What a Nanobody Needs to Hold a Mixed Greasy and Charged Surface

How does a small protein grip a surface that is oily in one place and charged in the next? The target is a glyoxalase/fosfomycin resistance/dioxygenase domain-containing protein from Pedobacter, and the binder is a nanobody, whose three variable loops (CDR1, CDR2 and CDR3) do much of the touching. Every structure and every outcome below is computed; none has been measured.

Target sequence: MSNVIRYASVYIQNETESISFYTQYLKFTFCENVKLGVDEEWWILRKDERAETGIILIKLSTKALSKSTLILHTHDCILAYCRLREAGATELSTPLYSSLGLSFSFYDPNGNKIMLLEERKYNDLEI

Starting nanobody: DVQLVESGGGLVQPGGSLRLSCAASESITDLNTMAWYRQGPGEQRELVAVILSGGRTNYADSVKGRFTISRDNAKNMVYLLMSNLRPEDTAVYYCNRGANSPWGQGTQVTVSS

The predicted pose of the binder on its target:
Amino acid sequence: MSNVIRYASVYIQNETESISFYTQYLKFTFCENVKLGVDEEWWILRKDERAETGIILIKLSTKALSKSTLILHTHDCILAYCRLREAGATELSTPLYSSLGLSFSFYDPNGNKIMLLEERKYNDLEI
Amino acid sequence: DVQLVESGGGLVQPGGSLRLSCAASESITDLNTMAWYRQGPGEQRELVAVILSGGRTNYADSVKGRFTISRDNAKNMVYLLMSNLRPEDTAVYYCNRGANSPWGQGTQVTVSS
Repeated sequence: MSNVIRYASVYIQNETESISFYTQYLKFTFCENVKLGVDEEWWILRKDERAETGIILIKLSTKALSKSTLILHTHDCILAYCRLREAGATELSTPLYSSLGLSFSFYDPNGNKIMLLEERKYNDLEI
Repeated sequence: DVQLVESGGGLVQPGGSLRLSCAASESITDLNTMAWYRQGPGEQRELVAVILSGGRTNYADSVKGRFTISRDNAKNMVYLLMSNLRPEDTAVYYCNRGANSPWGQGTQVTVSS
């Protein structure tokens, strides 16, 4: 038995704007809203209702929020890049191929960094 | 596995033109995404240009308007026409089908200042 990542989380300022970003650009599905006392509220997003992992958008009522980086898997990094540019997403970095694979980044409305990663299939250092 | 072999690099003066070629070992007609990348010394390999199976193209901002990617499915070739070359375009250039084939040796482009 081993632990697995169940959710990653990011802080948000506006739930309507943030949910729209994650559902429209990243194709998540909104699943559940949870209120945790008077100061903290969660919006739970997964790829579909049966997915075992997802993200939680966390709204805190009282404080300026730290920024996070989410690294998300994509099966086709270049296609995702092209589609996001065509959809009007801005501040996309140029896709780079590194030891992890092919990736690029952009930002959600709250300043959280989103990296889409297509993991390496071939050792490009082989001679 | 689709093998890809880059060629056509060389030494060129600033403002010059060069055409790179990418020869595929198999038919590229059904390949969705063909792309050119470049890598300077000590840098990561960065995307330069994309051509999708329907013919749509996309370019890195640094080369837009100067570079043109094209494909010739009958010859199993992908090309990168580079115009108005600058010293910062100096790099080894690689082609790939997305990032889904073994990387070739690349072809060196040197733009002398």

Residues are numbered sequentially along each chain. On the target, a helix offers Ile78, Leu79 and Cys82, with the charged Arg85 and Glu86 close by. Next to it lie Pro95, Leu96 and Tyr97, and further on Glu118, Lys121 and Tyr122. Oily side chains want oily partners, while charged ones want opposite charges or hydrogen bonds. The starting nanobody meets the helix with CDR1 and CDR2, the Lys121 region with CDR3, and Pro95 to Tyr97 largely with its framework. It is the first current lead, and each trial is compared with whichever design holds that place.

Begin in CDR2, where the binder's Asn58 packs on target Cys82 and Arg85 and hydrogen-bonds to Arg85. What does N58H do? Predicted affinity stays about the same, and the current lead is kept. His58 still packs on Cys82, but its hydrogen bond now goes to Glu86 instead of Arg85. One polar partner is exchanged for another, which may be why little changes.

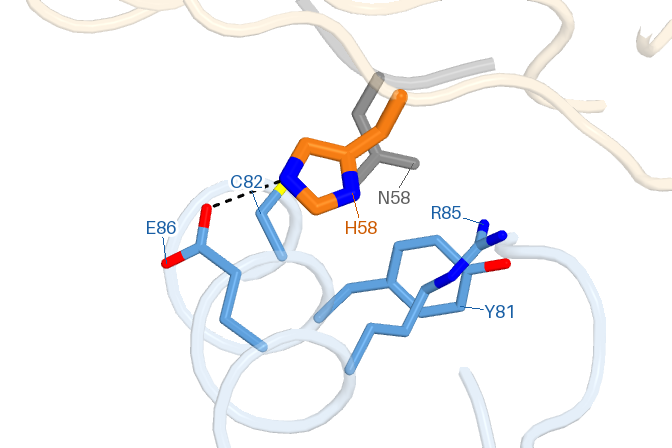
N58H in close-up, with the old side chain gray, the new one orange, and the target's Tyr81, Cys82, Arg85 and Glu86 blue. Dashes in these pictures mark polar contacts in a single prediction; the description keeps to bonds found in a majority of the models.

Now CDR1. The binder's Thr33 packs on target Ile78; should an aromatic ring, T33F, sit there? Predicted affinity falls sharply, and the replacement is dropped. The model gives no dependable picture of Phe33 at the interface, so the contacts cannot say why.

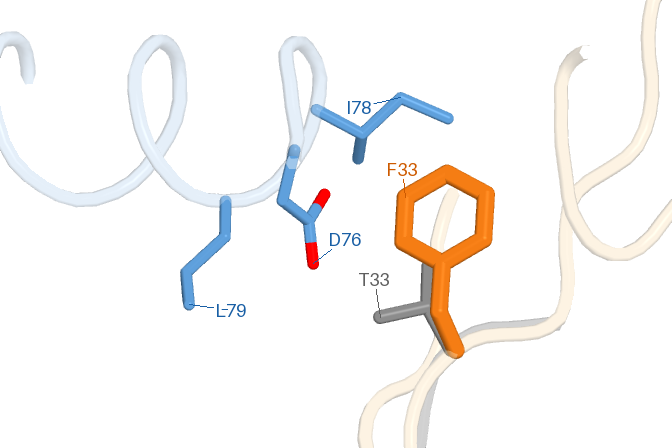
T33F laid onto the earlier design's pose, near target Asp76, Ile78 and Leu79.

What if position 33 takes a branched, oily side chain while CDR3 gives up a proline, as in T33I with P102A? The predicted effect is strongly negative, and the current lead stands. Thr33 had packed on target Ile78 and Pro102 on target Tyr122. Again no reliable pose emerges, and the pair cannot be split into separate blames.

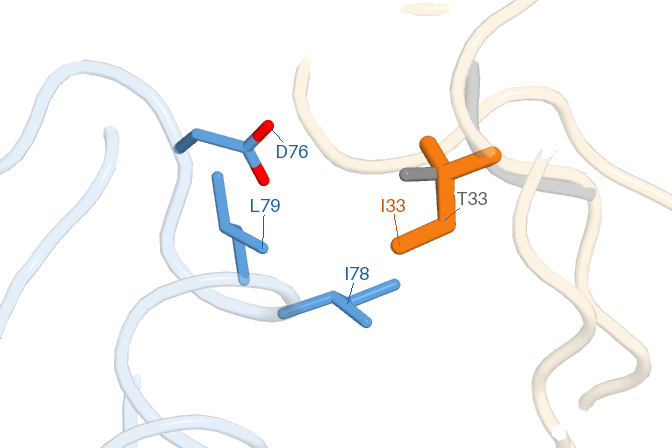
T33I laid onto the earlier design's pose, near target Asp76, Ile78 and Leu79.

At the tip of CDR3, the binder's Asn100 packs on and hydrogen-bonds to target Lys121. What happens if it gains a positive charge, N100K? This replacement is predicted to stabilize the complex, and it becomes the current lead. Lys100 forms a salt bridge with target Glu118, packs on Asp76, and hydrogen-bonds to the backbone of His75; its own backbone hydrogen-bonds to Tyr122. The likely gain is a positive charge meeting a negative one.

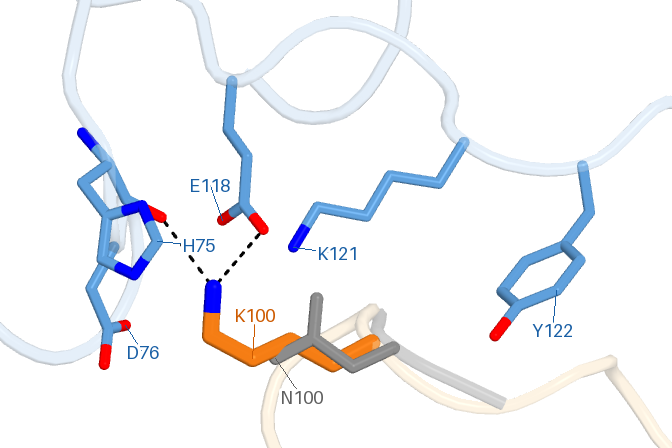
N100K beside target His75, Asp76, Glu118, Lys121 and Tyr122.

Two residues along, the binder's Pro102 packs on target Tyr122. Would another oily residue serve as well, P102I? Predicted affinity drops steeply, so Pro102 stays. Isoleucine is oily too, so oiliness alone does not seem to be enough; proline's rigidity may matter, though with no trustworthy pose this remains a guess.

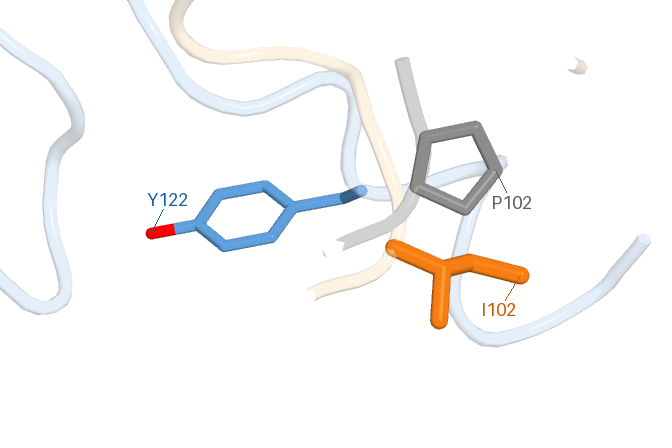
P102I beside target Tyr122.

Return to position 33, this time with a ring that carries a hydroxyl: T33Y, joined by G98S in CDR3. How does the pair fare? Predicted affinity rises, and both replacements are carried forward. Tyr33 packs on target Ile78 and Leu79, where Thr33 reached only Ile78, whereas Ser98 has no steady contact. Nearby, the binder's Asn32 now packs on Leu79 and Leu52 on Cys82. A larger oily contact probably helps, but the two replacements are not tested apart. Nor is it clear why tyrosine fares so differently from phenylalanine, since the surrounding design has changed too.

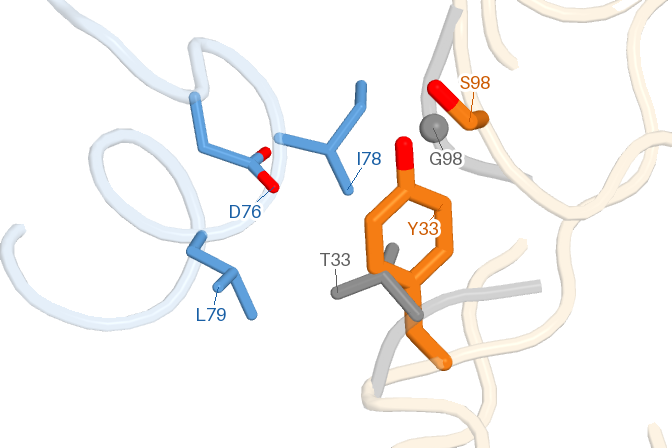
T33Y and G98S, with target Asp76, Ile78 and Leu79.

In CDR2, the binder's Val50 packs on target Ile78 and Cys82, and Asn58 packs on Cys82 and hydrogen-bonds to Glu86. Can this loop take more bulk and charge, V50I with N58R? The pair is predicted to destabilize the complex severely, and it is rejected. The nanobody settles in a different pose: Ile50 packs on target Phe30, while Arg58 packs on Glu15 and Trp43 and forms salt bridges with Glu15 and Glu41. Arginine may be drawn to acidic residues elsewhere, though the pair leaves its share unclear.

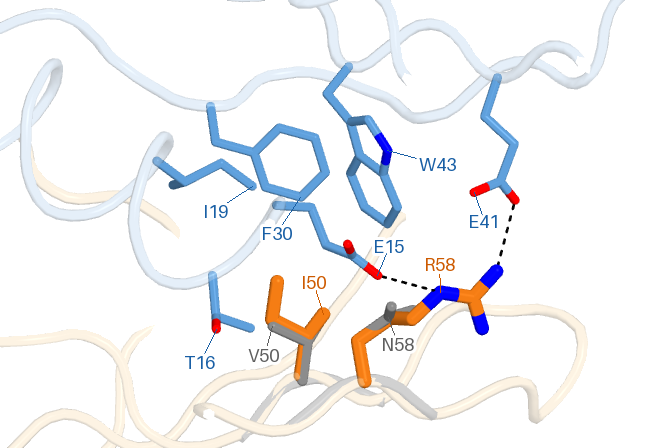
N58R and V50I in the new pose, with the old binder laid over it, near target Glu15, Thr16, Ile19, Phe30, Glu41 and Trp43.

Does a charge matter where nothing is touched? Gly54, also in CDR2, has no steady target contact, and G54K tests it. The predicted effect is close to nil, and the current lead is unchanged. Lys54 finds no steady partner either, which fits the flat result.

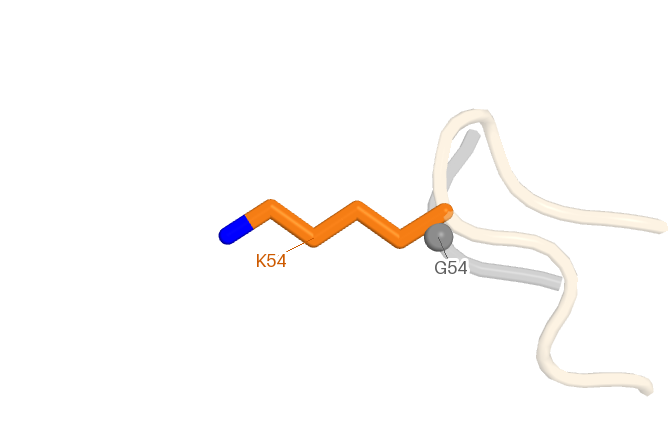
G54K in close-up, where no target residue lies close enough to be drawn.

The binder's Tyr59 uses its backbone to hydrogen-bond to target Arg85. What if its side chain is swapped for a small acid, Y59D? Predicted affinity barely moves, and the replacement is not adopted. Asp59 keeps the same backbone hydrogen bond, so the side chain itself appears to contribute little.

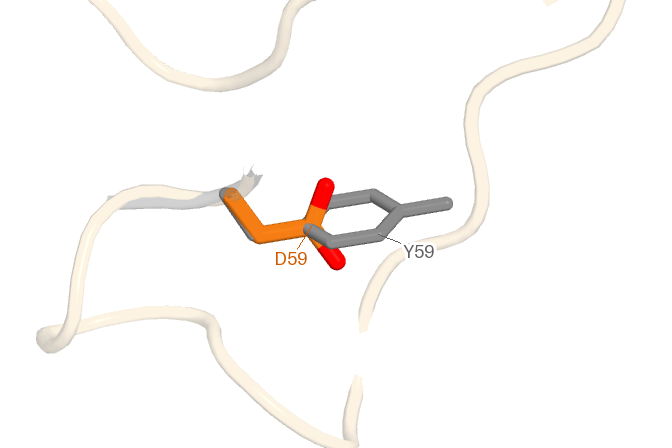
Y59D in close-up, where no target residue lies close enough to be drawn.

Suppose two positions facing the helix change together, N32I in CDR1 and V50Y in CDR2. Before the change, Asn32 packs on target Leu79 and Val50 on Ile78 and Cys82. Predicted affinity falls heavily, and neither replacement is kept. No dependable pose remains to explain the loss, or to divide it between the two.

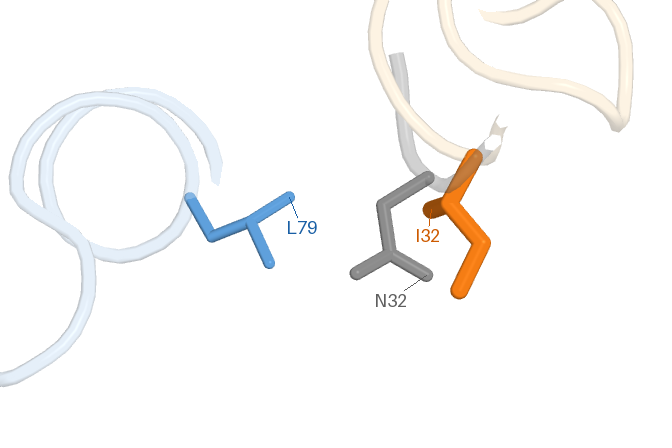
N32I laid onto the earlier design's pose, near target Leu79.

Could CDR2 fill the oily patch better with larger side chains, V50L and L52F? The predicted effect is negative, and the current lead holds. Leu50 keeps its packing on target Cys82 but loses Ile78, while Phe52 still packs on Cys82. The binder's Tyr33 gains a hydrogen bond to Asp76, yet Leu47 no longer packs on Tyr81. More bulk does not bring more oily contact here, which may be the problem.

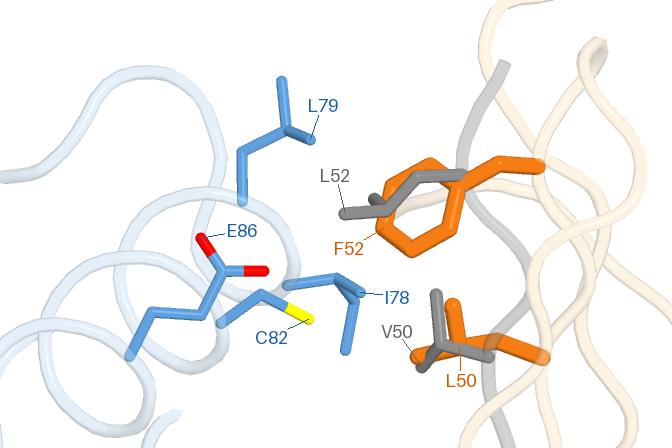
V50L and L52F, near target Ile78, Leu79, Cys82 and Glu86.

What if V50L comes instead with Y59H? Predicted affinity falls, and the pair is set aside. Leu50 keeps both of Val50's contacts, Ile78 and Cys82, but His59 loses the backbone hydrogen bond to target Arg85 that Asp59 had preserved. The binder's Ala99 also loses its backbone hydrogen bond to Tyr97. Fewer polar links may explain the drop, though which replacement is responsible stays open.

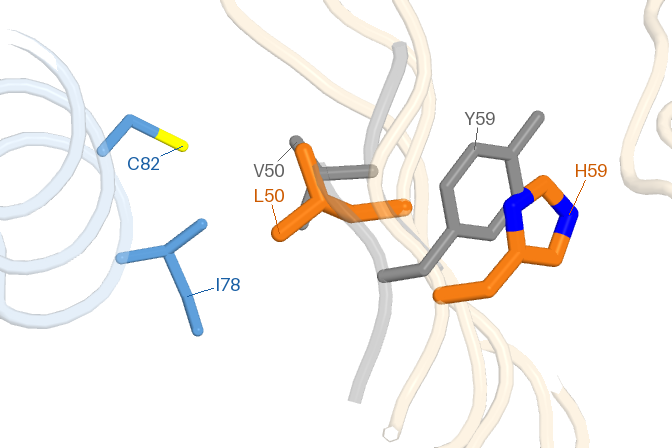
V50L and Y59H, near target Ile78 and Cys82.

Is Tyr33 valuable only for being oily? Y33I, on its own, puts that to the test. It is predicted to destabilize the complex, and Tyr33 remains. Ile33 still packs on target Ile78 and Leu79, so the direct contacts look alike; the losses are in its neighbors, with Asn32 leaving Leu79 and Leu52 leaving Cys82. An oily side chain without the ring and hydroxyl seems not to be a full substitute.

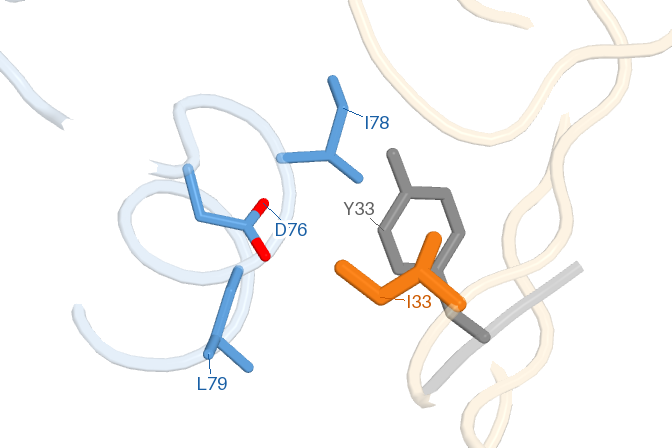
Y33I beside target Asp76, Ile78 and Leu79.

The binder's Arg56, in CDR2, forms a salt bridge with target Glu86, and Ala99, in CDR3, packs on Leu102 and Glu118. What follows from R56F with A99L? Predicted affinity declines, and the current lead survives. Phe56 has no steady contact, so the salt bridge is gone. Leu99 adds packing on Tyr97 but loses Ala99's backbone hydrogen bond to it. The lost charge pairing is a plausible cause, not an isolated one.

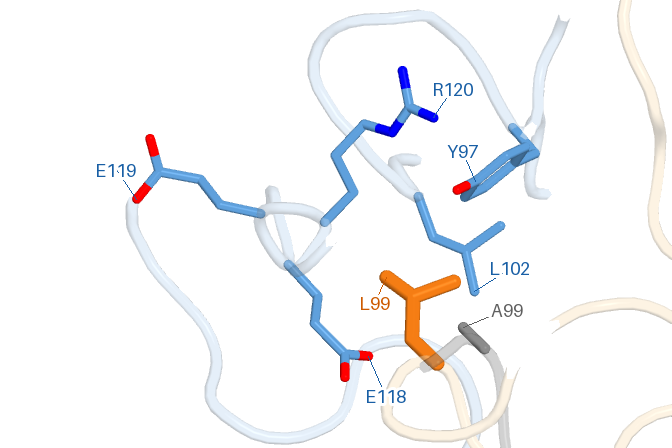
A99L beside target Tyr97, Leu102, Glu118, Glu119 and Arg120.

N58H now returns in a changed setting, together with L31D in CDR1. Does the company matter? Predicted affinity rises, and the pair becomes the current lead. His58 packs on target Cys82, Arg85 and Glu86 and hydrogen-bonds to both Arg85 and Glu86, while the binder's Tyr33 gains a hydrogen bond to Asp76. Asp31, like Leu31 before it, has no steady contact. The extra polar links probably help, even though the binder's Asp61 loses its salt bridge with Arg85; what L31D adds is unresolved.

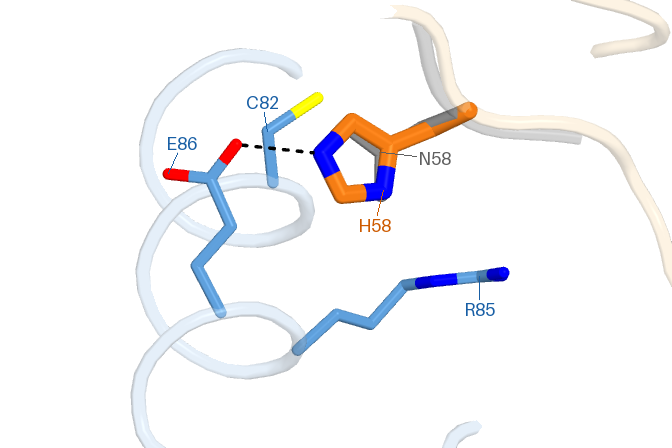
N58H beside target Cys82, Arg85 and Glu86.

In this lead, the binder's Asn32 no longer has a steady target contact. Does N32S change anything? Hardly: the predicted effect is about neutral, and Asn32 stays. Ser32 is another small polar residue with no steady contact, so a flat result is unsurprising.

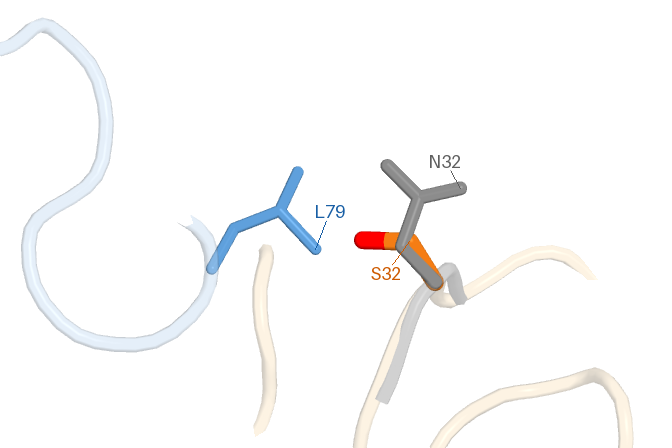
N32S, with target Leu79 drawn.

What if CDR2 keeps its oily character but shifts its bulk, V50L with L52V? Predicted affinity plunges, and the pair is discarded. Leu50 still packs on target Ile78 and Cys82, but the shorter Val52 hardly reaches Cys82. Further off, the binder's Gln44 loses its packing on Tyr97 and its hydrogen bond to that residue's backbone. The shorter side chain may contribute, but these contacts do not fully account for so large a fall.

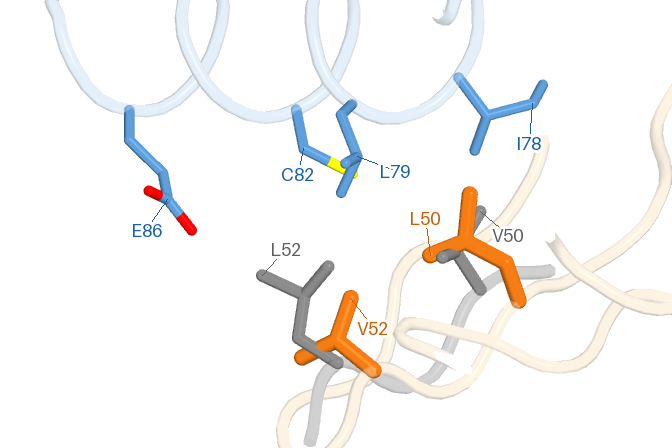
V50L and L52V, near target Ile78, Leu79, Cys82 and Glu86.

Tyr33 now packs on target Asp76 and Ile78 and hydrogen-bonds to Asp76. Can a flexible, oily side chain replace it, Y33M, alongside Y59V? The predicted effect is negative, and the pair goes no further. Met33 packs on Leu79 but gives up both Asp76 and Ile78. Val59 keeps the backbone hydrogen bond to Arg85. Methionine cannot form tyrosine's side-chain hydrogen bond, a likely part of the loss.

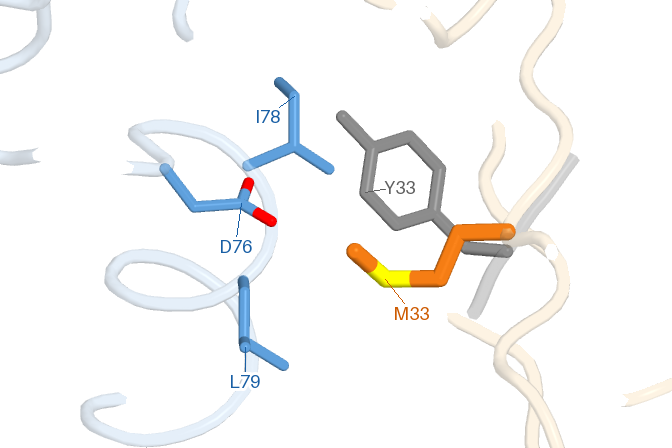
Y33M beside target Asp76, Ile78 and Leu79.

Finally, what if two contact residues are made smaller and the charge at 100 is removed, Y33T with K100N? The pair is predicted to destabilize the complex, so the current lead stands. Thr33 only grazes target Ile78, and Asn100 has no salt bridge with Glu118. The binder's Pro102 regains its packing on Tyr122, evidently without making up the difference. Lost charge pairing and lost packing both fit the result, but their shares are unknown.

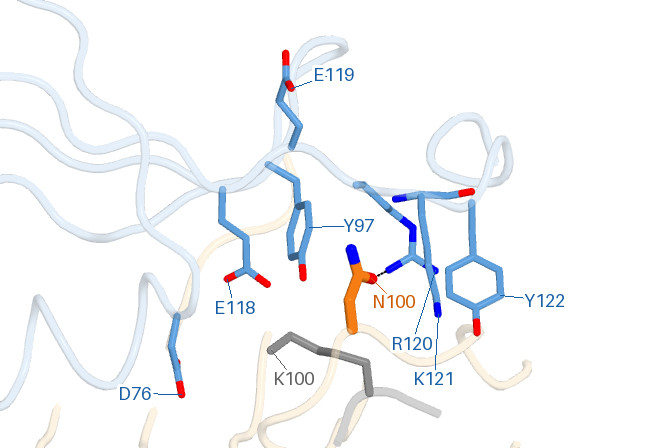
K100N beside target Asp76, Tyr97, Glu118, Glu119, Arg120, Lys121 and Tyr122.

The overall best is therefore the design carrying L31D, T33Y, N58H, G98S and N100K, with a predicted affinity far above that of the starting nanobody.

Final nanobody: DVQLVESGGGLVQPGGSLRLSCAASESITDDNYMAWYRQGPGEQRELVAVILSGGRTHYADSVKGRFTISRDNAKNMVYLLMSNLRPEDTAVYYCNRSAKSPWGQGTQVTVSS

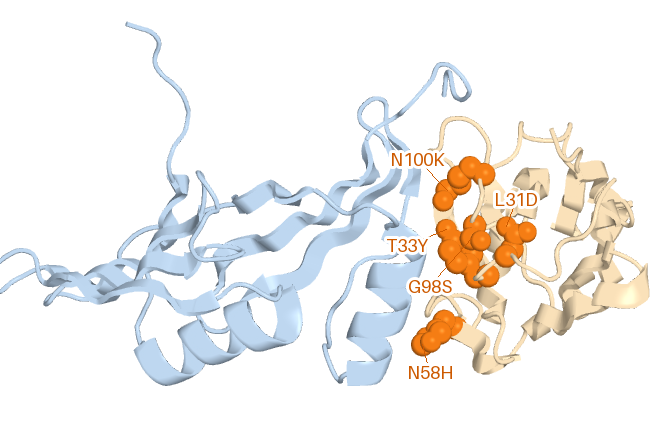
The whole final complex, with the target pale blue, the binder pale orange, and the side chains that differ from the start shown as orange spheres.

So what does this target want from a binder? At position 33, the predictions favor tyrosine, which can pack against the helix and hydrogen-bond to target Asp76. Isoleucine falls short on its own, methionine and threonine fall short in pairs, and phenylalanine fails in the starting design. At 100, they favor a positive charge facing Glu118: the gain from lysine is seen in isolation.

In CDR2, they favor keeping Val50 and Leu52 against Ile78 and Cys82. Every replacement tried at either position lowers predicted affinity, but always as part of a pair, so the caution is firmer than the explanation. At 58, histidine can link Arg85 and Glu86, though its benefit appears only alongside L31D; arginine there coincides with a shifted pose. Arg56 is worth keeping for its salt bridge with Glu86, with the doubt that its one replacement came with another. At 59, the backbone hydrogen bond to Arg85 seems to matter more than the side chain.

Pro102 is best left alone, even though it has no steady contact in the final model. Position 54 accepts lysine and position 32 accepts serine without clear effect, so neither looks like a place to seek affinity. The framework's Gln44, Arg45 and Leu47, never varied here, cover Pro95, Leu96 and Tyr97 and are sensibly preserved. Overall, the predictions favor matching charge with opposite charge at the edges and a well-fitted oily contact in the middle, and they warn against assuming that more bulk or more grease will help.